# Case Study: A Three-Helix Minibinder Against a Bacillaceae Spore Coat Protein

The target is a spore coat protein from Bacillaceae; the sequence shown may be one domain of it.

Target sequence: MRALPSVDLGIMAEHLAAHEGVINKLQYYHSIASNQILKDILSLQTEIMLNHVEVMSSFINPRINQELNVPPLDIYQDVSFNFDSNDYQYHDNWITLETHNTAKCMANQNYVSSLMMKDARVKKAHEEMALQQAHIQELYGRLISMMDWSYVPQSSIDSQTKTYQFYNQVFQWQ

Starting binder: GDDDDEEDAALYQYALMALRRAINRMKKTGDYDPEMLKAAEELYEKVKAGKVKQKPKELAKAVYKALLNDDKELLIFLLQ

Modelled complex:
Amino acid sequence: MRALPSVDLGIMAEHLAAHEGVINKLQYYHSIASNQILKDILSLQTEIMLNHVEVMSSFINPRINQELNVPPLDIYQDVSFNFDSNDYQYHDNWITLETHNTAKCMANQNYVSSLMMKDARVKKAHEEMALQQAHIQELYGRLISMMDWSYVPQSSIDSQTKTYQFYNQVFQWQ
Amino acid sequence: GDDDDEEDAALYQYALMALRRAINRMKKTGDYDPEMLKAAEELYEKVKAGKVKQKPKELAKAVYKALLNDDKELLIFLLQ
């Protein structure tokens, strides 16, 4: 039995509320989504987040014998982007954009929280949770790109050259 | 070595986490395949008792795959 630092407990209480809300949202989205890749990402994100909740519960429960580690990504079924059909309904577009932003924000929140936390195991767990949400964000981003649901402007070679030349003088790369 | 033993123990625990959660959900909702619930409960006890034949990572991946896809045949296979 051990007490947590107050900041770790308080932040995890906030994260548990966020996980409850997001998990319910993802489950609803899954029930109405038509695109199979979107449904697979939603299922993966939900499963990952349910495990994150279990890990947090293991830190908060003072009577636990063994705290849990965040399960690594490679135990989950991979999302396949090899579908020949890209069937979808209009709401799949905005759901994907919304969940892409949700995963991005949760990755950021988990990482910032890890920097504030004091317990080494709680801190490491939130770092890992952040990277897992970043992975989910990349999957949504890949679907968005595949479906042409966003525009990604490009910079110029001139701007890259000028940036390189400026910092080459500072860091002496060549 | 000792790091591998800790990793193996964690992998079994990840399988137990998924099985416990699925069992609880099936019992709470009542909307489930009885064979699926029976297989999940038996596999949970077998994993907990350390009596599964599969290597820890193979077990964890198979459990997560089976539960994601409602694949009772895969769960039953893991009991053997």
């Amino acid at each position: 039995m051990r007490a947590l630092p107050s900041v770790d407990l308080g932040i995890m209480a906030e994260h548990l509320a966020a996980h409850e809300g997001v998990i319910n949202k993802l489950q609803y989205y899954h029930s109405i989504a038509s695109n199979q890749i979107l449904k697979d990402i939603l299922s993966l994100q939900t499963e990952i987040m349910l495990n994150h909740v279990e890990v947090m519960s293991s830190f908060i429960n003072p009577r636990i014998n063994q705290e849990l580690n965040v399960p690594p990504l490679d135990i989950y079924q991979d999302v396949s982007f090899n579908f020949d059909s890209n069937d979808y309904q209009y709401h799949d577009n905005w759901i994907t954009l919304e969940t892409h932003n949700t995963a991005k924000c949760m990755a950021n929140q988990n990482y910032v929280s890890s920097l504030m936390m004091k317990d080494a195991r709680v801190k490491k767990a939130h770092e890992e949770m952040a990277l897992q949400q970043a992975h989910i964000q990349e999957l949504y981003g890949r679907l968005i790109s595949m479906m042409d649901w966003s525009y990604v402007p490009q910079s110029s070679i001139d701007s890259q050259t000028k940036t390189y030349q400026f910092y080459n003088q500072v860091f002496q790369w060549q | 070595g000792d790091d591998d033993d800790e990793e193996d123990a964690a992998l079994y625990q990840y399988a137990l986490m998924a099985l416990r959660r699925a069992i609880n959900r099936m019992k709470k909702t009542g909307d489930y395949d009885p064979e699926m619930l029976k297989a999940a409960e038996e596999l949970y006890e077998k994993v907990k008792a350390g009596k599964v034949k599969q290597k820890p990572k193979e077990l964890a991946k198979a459990v997560y795959k089976a539960l994601l896809n409602d694949d009772k045949e895969l769960l039953i296979f893991l009991l053997q």

Every structure and every outcome described here is a computational prediction; none of it was measured in an assay.

## Step 1: A15V and A18R

Two edits on the binder's helix 1 are made together: Ala15 becomes valine and Ala18 becomes arginine. The pair comes out ahead in the prediction and is carried forward. Neither alanine touches the target beforehand, and Val15 still does not. Arg18 forms a salt bridge with target Glu47, a plausible source of the gain, since opposite charges attract. Nearby, binder Glu7 and Leu11 now reach target Pro72, while Arg21 loses its hydrogen bond to target Asn51. With both edits made at once, the credit cannot be divided.

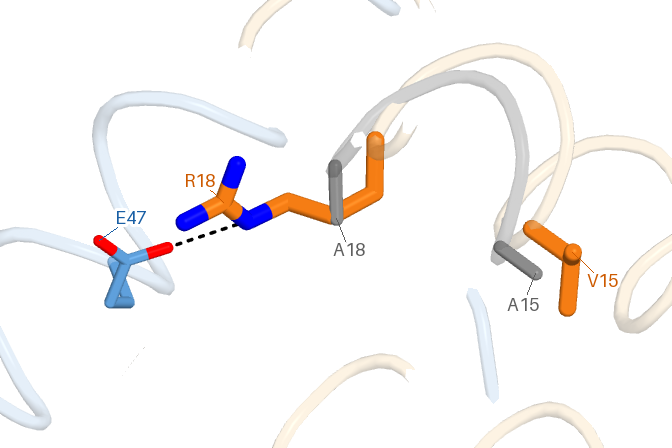
Close-up of A18R and A15V, with the old side chains in gray, the new ones in orange and target Glu47 in blue. Throughout, dashed lines are the polar contacts of just the one model drawn; a bond that most other predictions lack is treated as absent in the text.

## Step 2: A60H and K61Y

On the binder's helix 3, Ala60 becomes histidine and Lys61 becomes tyrosine. Computed against the working design, the double edit falls far behind, and it is dropped. Before the change, both residues lie against target Ile75. Afterwards the model cannot place the binder with confidence, so the new contacts cannot be read. Two bulky rings may be too much for a site that held a small alanine and a flexible lysine, but which of them does the harm is unknown.

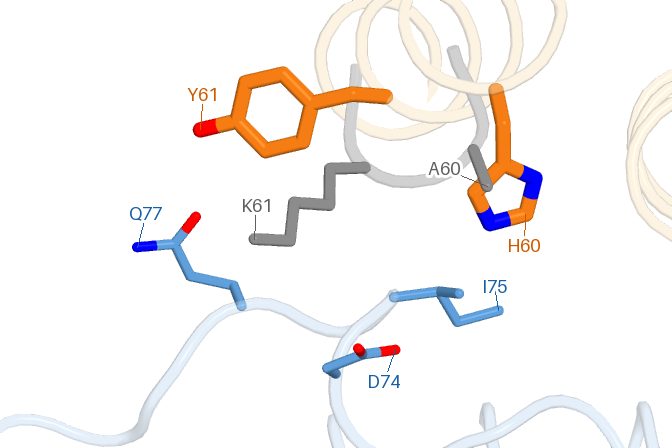
Close-up of K61Y and A60H, with target Asp74, Ile75 and Gln77.

## Step 3: M17F

Met17, in the middle of helix 1, becomes phenylalanine. Predicted affinity is lower, and the working design stays as it was. Both side chains touch target Glu54 and Leu68, so the direct contacts hardly differ. The losses are around them: binder Glu7 leaves target Pro72, and binder Gln13 gives up hydrogen bonds to the backbone of target Glu67 and Asn69, touching Gln66 instead. The larger, stiffer ring probably disturbs its neighbors.

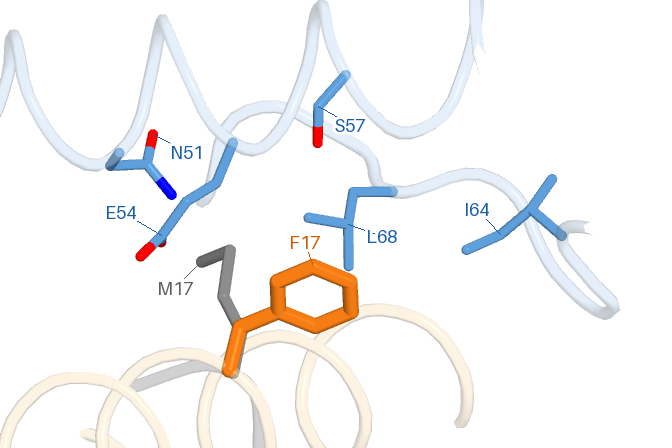
Close-up of M17F, with target Asn51, Glu54, Ser57, Ile64 and Leu68.

## Step 4: M17T

The same methionine now becomes threonine. This edit is predicted to improve binding, and Thr17 joins the working design. The new side chain keeps the contact with target Glu54 but gives up the one with Leu68. Fewer contacts do not explain a gain by themselves. Taken with the phenylalanine result, though, the outcome suggests that this position prefers a small side chain.

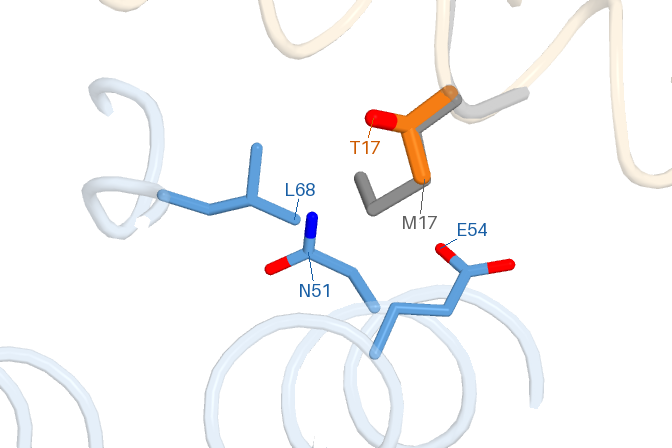
Close-up of M17T, with target Asn51, Glu54 and Leu68.

## Step 5: L11I and K57I

Leu11 on helix 1 and Lys57 on helix 3 both become isoleucine. Predicted binding is essentially unchanged, and neither edit is kept. Ile11 stays against target Pro72, as leucine did. Lys57 had a salt bridge with target Asp74; Ile57 loses it but still touches Asp74 and adds contact with Ile75. The new apolar contact may offset the lost charge pair, although the paired edits leave this open.

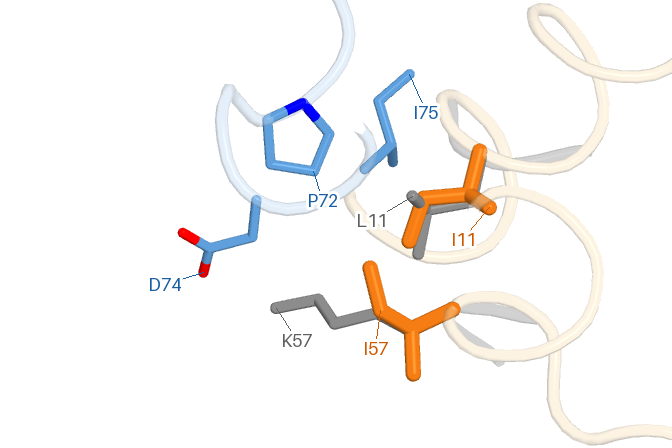
Close-up of K57I and L11I, with target Pro72, Asp74 and Ile75.

## Step 6: L11I and Y12R

Leu11 again becomes isoleucine, this time with Tyr12, also on helix 1, changed to arginine. The computed result is about level with the working design, which is retained. Ile11 keeps target Pro72 and also reaches Ile75, whereas position 12 touches nothing on the target before or after. Binder Gln13 loses a hydrogen bond to target Asn69. Leucine and isoleucine are similar in size and greasiness, which fits the small effect.

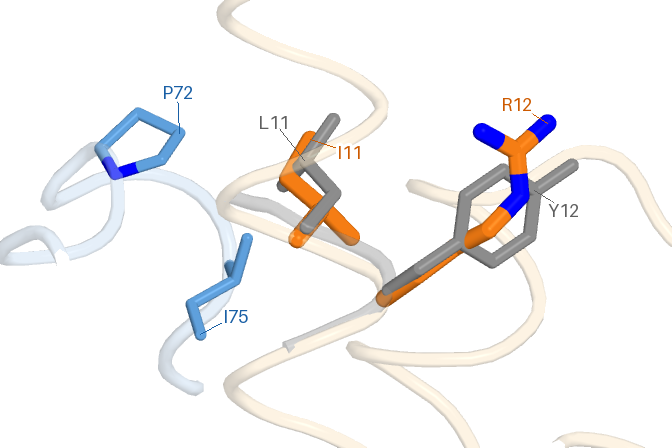
Close-up of L11I and Y12R, with target Pro72 and Ile75.

## Step 7: L11N

Leu11 now becomes asparagine. The edit is computed to be unfavorable and is set aside. Asn11 still lies against target Pro72, but a polar amide is likely a poorer partner for proline than an apolar side chain. Elsewhere, binder Glu6 gains a salt bridge with target Lys124, while Glu7 comes close to target Asp74, which carries the same negative charge.

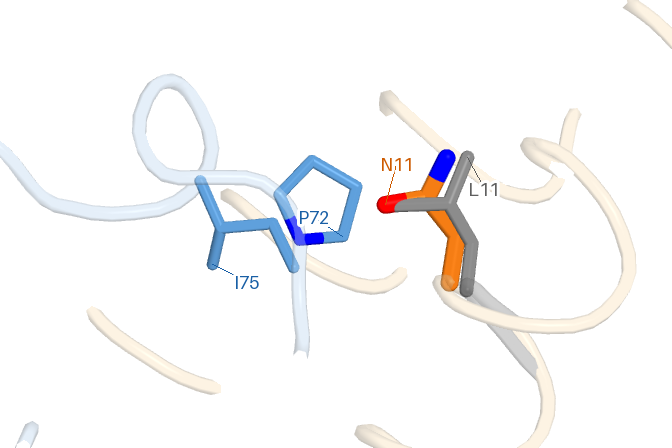
Close-up of L11N, with target Pro72 and Ile75.

## Step 8: Y14H

Tyr14, on the target-facing side of helix 1, becomes histidine. Predicted binding is reduced, so tyrosine remains. Tyr14 lies against target Pro71, Ile75 and Tyr76. His14 keeps only Pro71 of these, adding contact with Leu68 and hydrogen bonds to Asn51 and to the backbone of Asn69. Those polar gains do not make up the difference, perhaps because the smaller, more polar ring covers less of the target's apolar surface. Binder Gln13 also loses its hydrogen bonds to the backbone of Glu67 and Asn69.

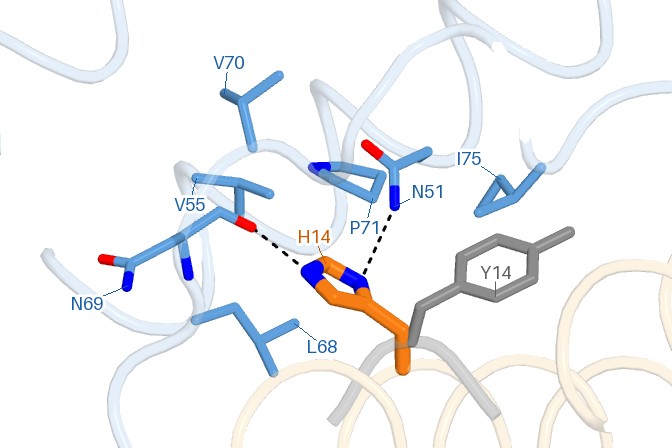
Close-up of Y14H, with target Asn51, Val55, Leu68, Asn69, Val70, Pro71 and Ile75.

## Step 9: A9I

Ala9, near the start of helix 1, becomes isoleucine. The edit comes out ahead in the prediction, and Ile9 enters the working design. Alanine makes no contact with the target here, and isoleucine only grazes Gln66 and Asn69. Contacts this light do not account for the improvement, and its cause stays open.

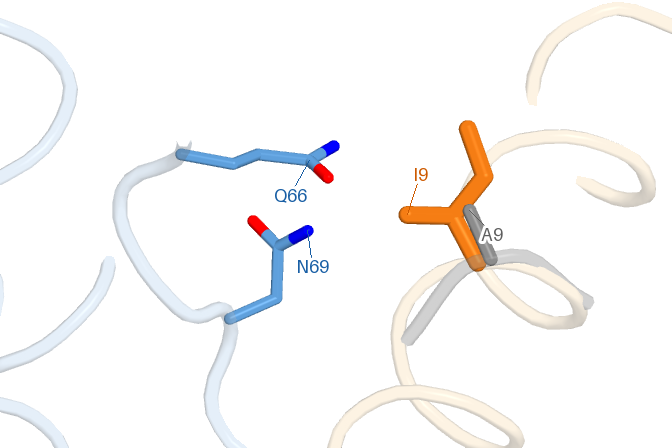
Close-up of A9I, with target Gln66 and Asn69.

## Step 10: Q13E and Y64M

Gln13 on helix 1 becomes glutamate, and Tyr64 on helix 3 becomes methionine. Together they are predicted to impair binding severely, and both are rejected. In the working design, Gln13 hydrogen-bonds to the backbone of target Glu67 and Asn69 and to the Asn69 side chain, and also touches Leu68. Tyr64 covers target Glu47, Tyr76 and Gln77. No reliable arrangement emerges after the change. A negative charge near Glu67 and the loss of an aromatic ring are both possible causes, and the pair does not separate them.

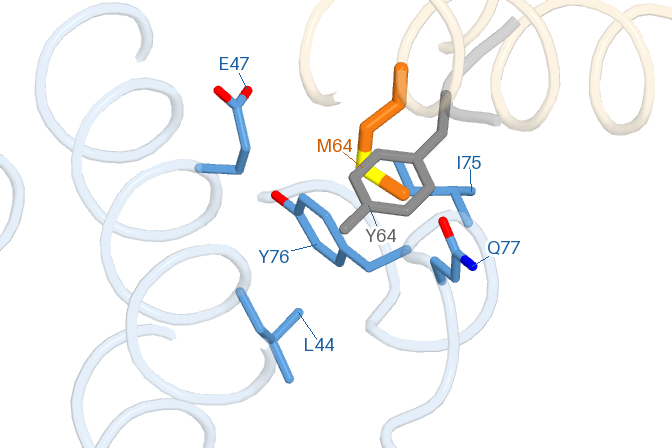
Close-up of Y64M, with target Leu44, Glu47, Ile75, Tyr76 and Gln77.

## Step 11: E6D

Glu6, near the start of helix 1, becomes aspartate. Predicted affinity barely moves, and glutamate stays. Glu6 forms a salt bridge with target Lys124; the shorter Asp6 has the same charge but makes no lasting contact. The salt bridge therefore seems to contribute little to the prediction.

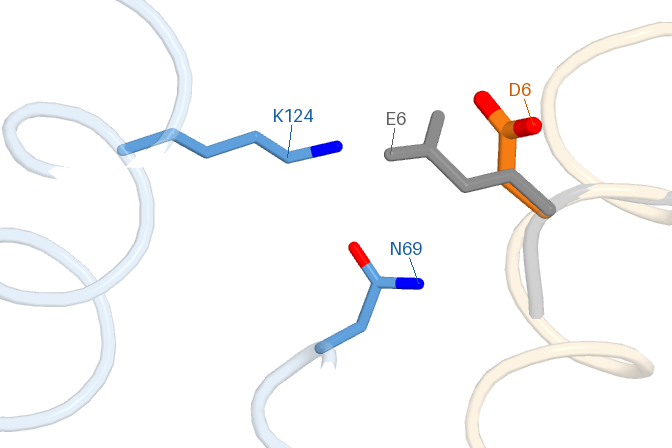
Close-up of E6D, with target Asn69 and Lys124.

## Step 12: R21Y

Arg21, toward the end of helix 1, becomes tyrosine. The variant comes out behind in the prediction, and arginine is kept. Arg21 forms salt bridges with target Glu47 and Glu54 and lies against Leu50. Tyr21 keeps only the Leu50 contact, though the binder's own Leu68 now reaches target Glu47. Losing a positive charge between two acidic residues is the likely cost.

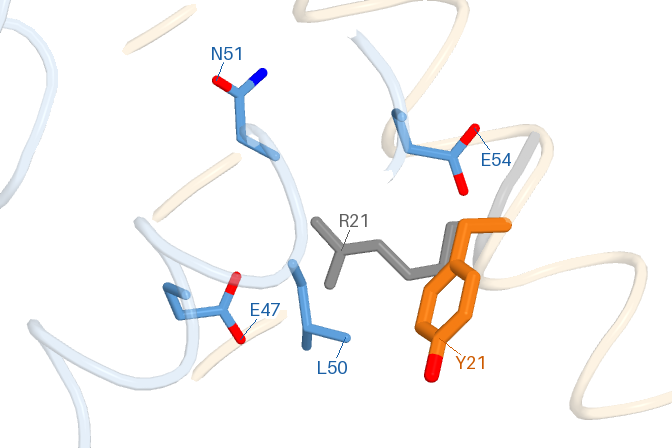
Close-up of R21Y, with target Glu47, Leu50, Asn51 and Glu54.

## Step 13: Q13R

Gln13 becomes arginine, this time as a single edit. It is computed to be unfavorable, and glutamine is retained. Arg13 still hydrogen-bonds to the backbone of target Glu67 and touches Gln66, but it loses both hydrogen bonds to Asn69 and the contact with Leu68. Binder Thr17 picks up Leu68, while Tyr14 lets go of Tyr76. The longer, charged side chain appears to suit this spot less well than the neutral amide.

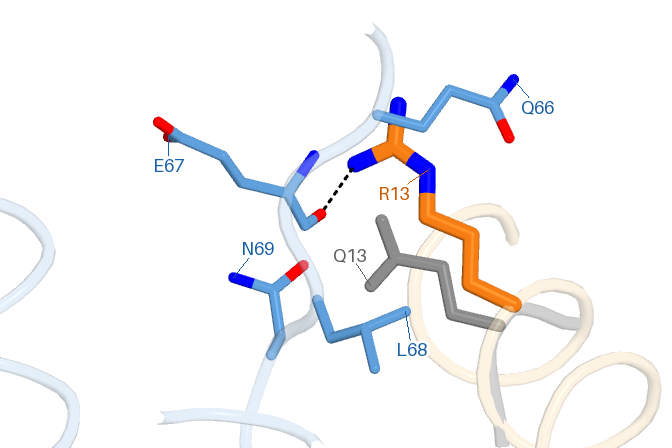
Close-up of Q13R, with target Gln66, Glu67, Leu68 and Asn69.

## Step 14: I9N and Y64D

Ile9 becomes asparagine and Tyr64 becomes aspartate. Predicted binding drops sharply, and the working design is unchanged. Asn9 loses the light touch on target Gln66 and Asn69. Asp64 still meets Tyr76 and hydrogen-bonds to the backbone of Gln77, but its negative charge sits close to that of target Glu47. This repulsion, with the loss of the aromatic ring, may explain much of the fall, though the share due to position 9 is unknown.

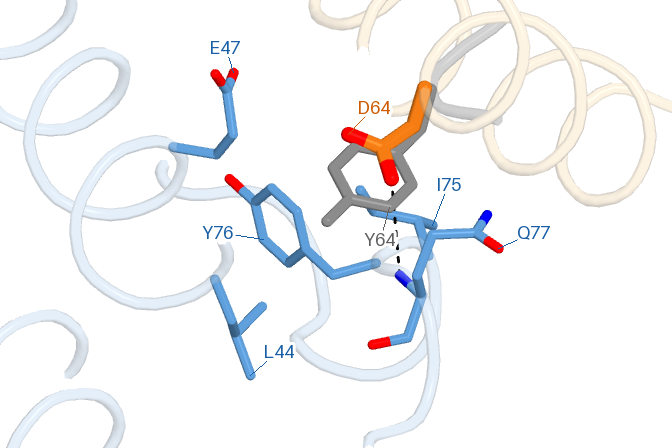
Close-up of Y64D, with target Leu44, Glu47, Ile75, Tyr76 and Gln77.

## Step 15: R18M

Arg18 becomes methionine. This single edit lands far behind in the prediction, and arginine stays. Arg18 holds a salt bridge with target Glu47, whereas Met18 has only a faint contact there. Binder Tyr14 gains contact with target Asn51, which does not compensate. The uncharged side chain probably fails because it cannot pair with the glutamate.

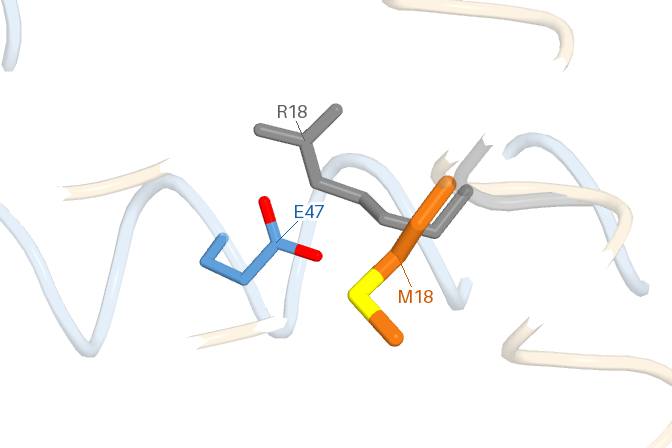
Close-up of R18M, with target Glu47.

## Step 16: Y12R

Tyr12 becomes arginine, now on its own. Predicted binding is unchanged, and the edit is not adopted. Neither side chain makes lasting contact with the target, which fits the flat result.

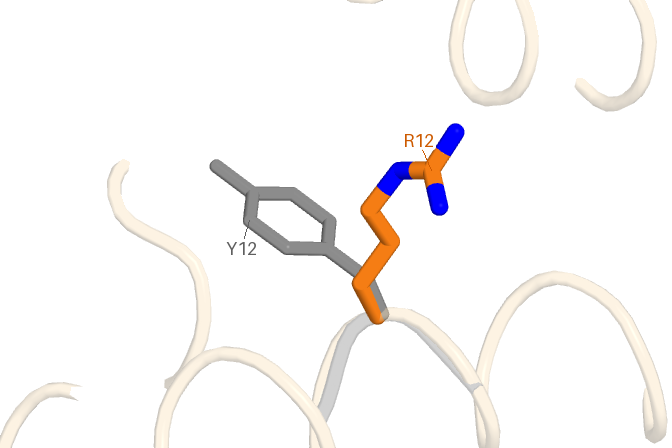
Close-up of Y12R, with no target residue close enough to be drawn.

## Step 17: E6I

Glu6 becomes isoleucine. The prediction again shows no real difference, and the working design keeps glutamate. The salt bridge with target Lys124 gives way to a slight touch on the same residue. As with aspartate, losing the charge pair has little predicted cost.

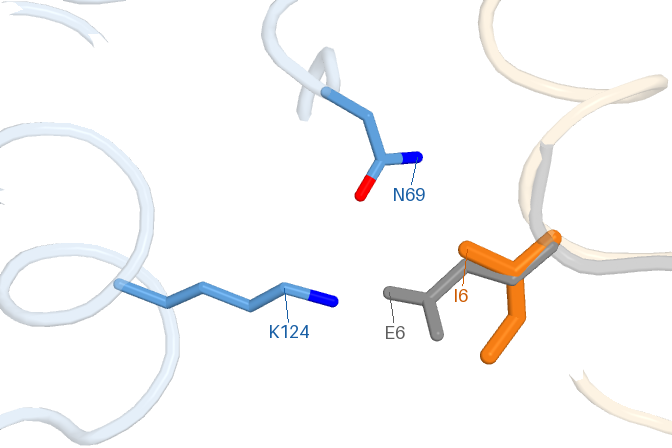
Close-up of E6I, with target Asn69 and Lys124.

## Step 18: L68A

The binder's Leu68, on helix 3, becomes alanine. Predicted affinity stays about the same, and leucine remains. Neither side chain has a lasting contact with the target, so trimming it removes little at the interface. Binder Arg21 gains a contact with target Glu54, with no visible benefit.

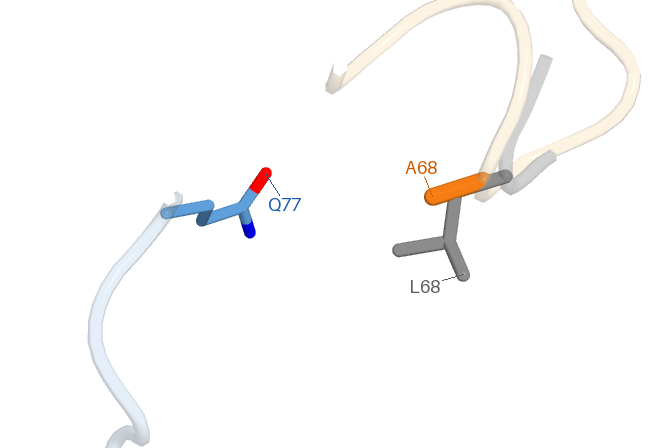
Close-up of L68A, with target Gln77.

## The final design

The best design is the one reached at step 9, carrying A9I, A15V, M17T and A18R. It is predicted to bind far better than the starting binder, and the model places it on the target with confidence.

Final binder: GDDDDEEDIALYQYVLTRLRRAINRMKKTGDYDPEMLKAAEELYEKVKAGKVKQKPKELAKAVYKALLNDDKELLIFLLQ

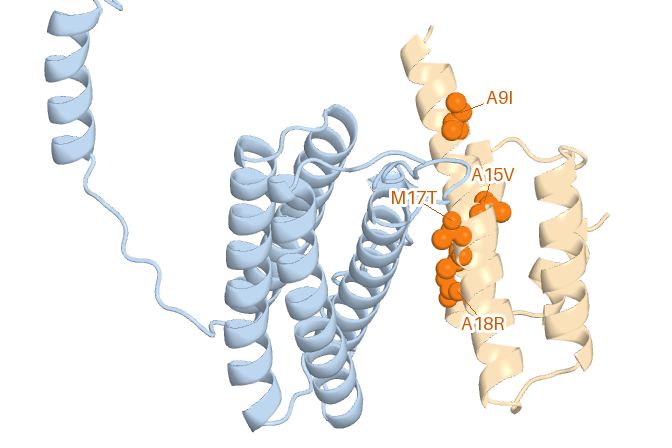
The whole final complex, with the target in pale blue, the binder in pale orange and the side chains that differ from the start as orange spheres.

## What this target wants from a binder

The predictions favor positive charge facing the target's acidic helix. Arg18 pairs with Glu47, and Arg21 with Glu47 and Glu54; replacing either with an uncharged side chain is computed to be costly, most of all at position 18.

Beside them, the target's loop and Ile75 favor a different chemistry. Position 14 wants tyrosine rather than the smaller histidine. Position 11 wants an apolar side chain against Pro72: asparagine does worse, while isoleucine looks equivalent, though it was only tried alongside other edits. Position 13 wants a neutral glutamine that can hydrogen-bond to Glu67 and Asn69. Position 17 favors small threonine over methionine, and methionine over phenylalanine.

On helix 3, Tyr64 appears important, since both designs that lose it fall far behind, but each also carries a second edit. The same caution applies to Ala60 and Lys61, where two rings together are predicted to do badly. Isoleucine at position 9 is favored over alanine, for reasons the contacts do not show.

Positions 6, 12 and 68 tolerate the changes tried, so they offer little to gain from those swaps. The main things to avoid are negative charge near Glu47, loss of the arginines that face it, and polar replacements where the binder meets Pro72.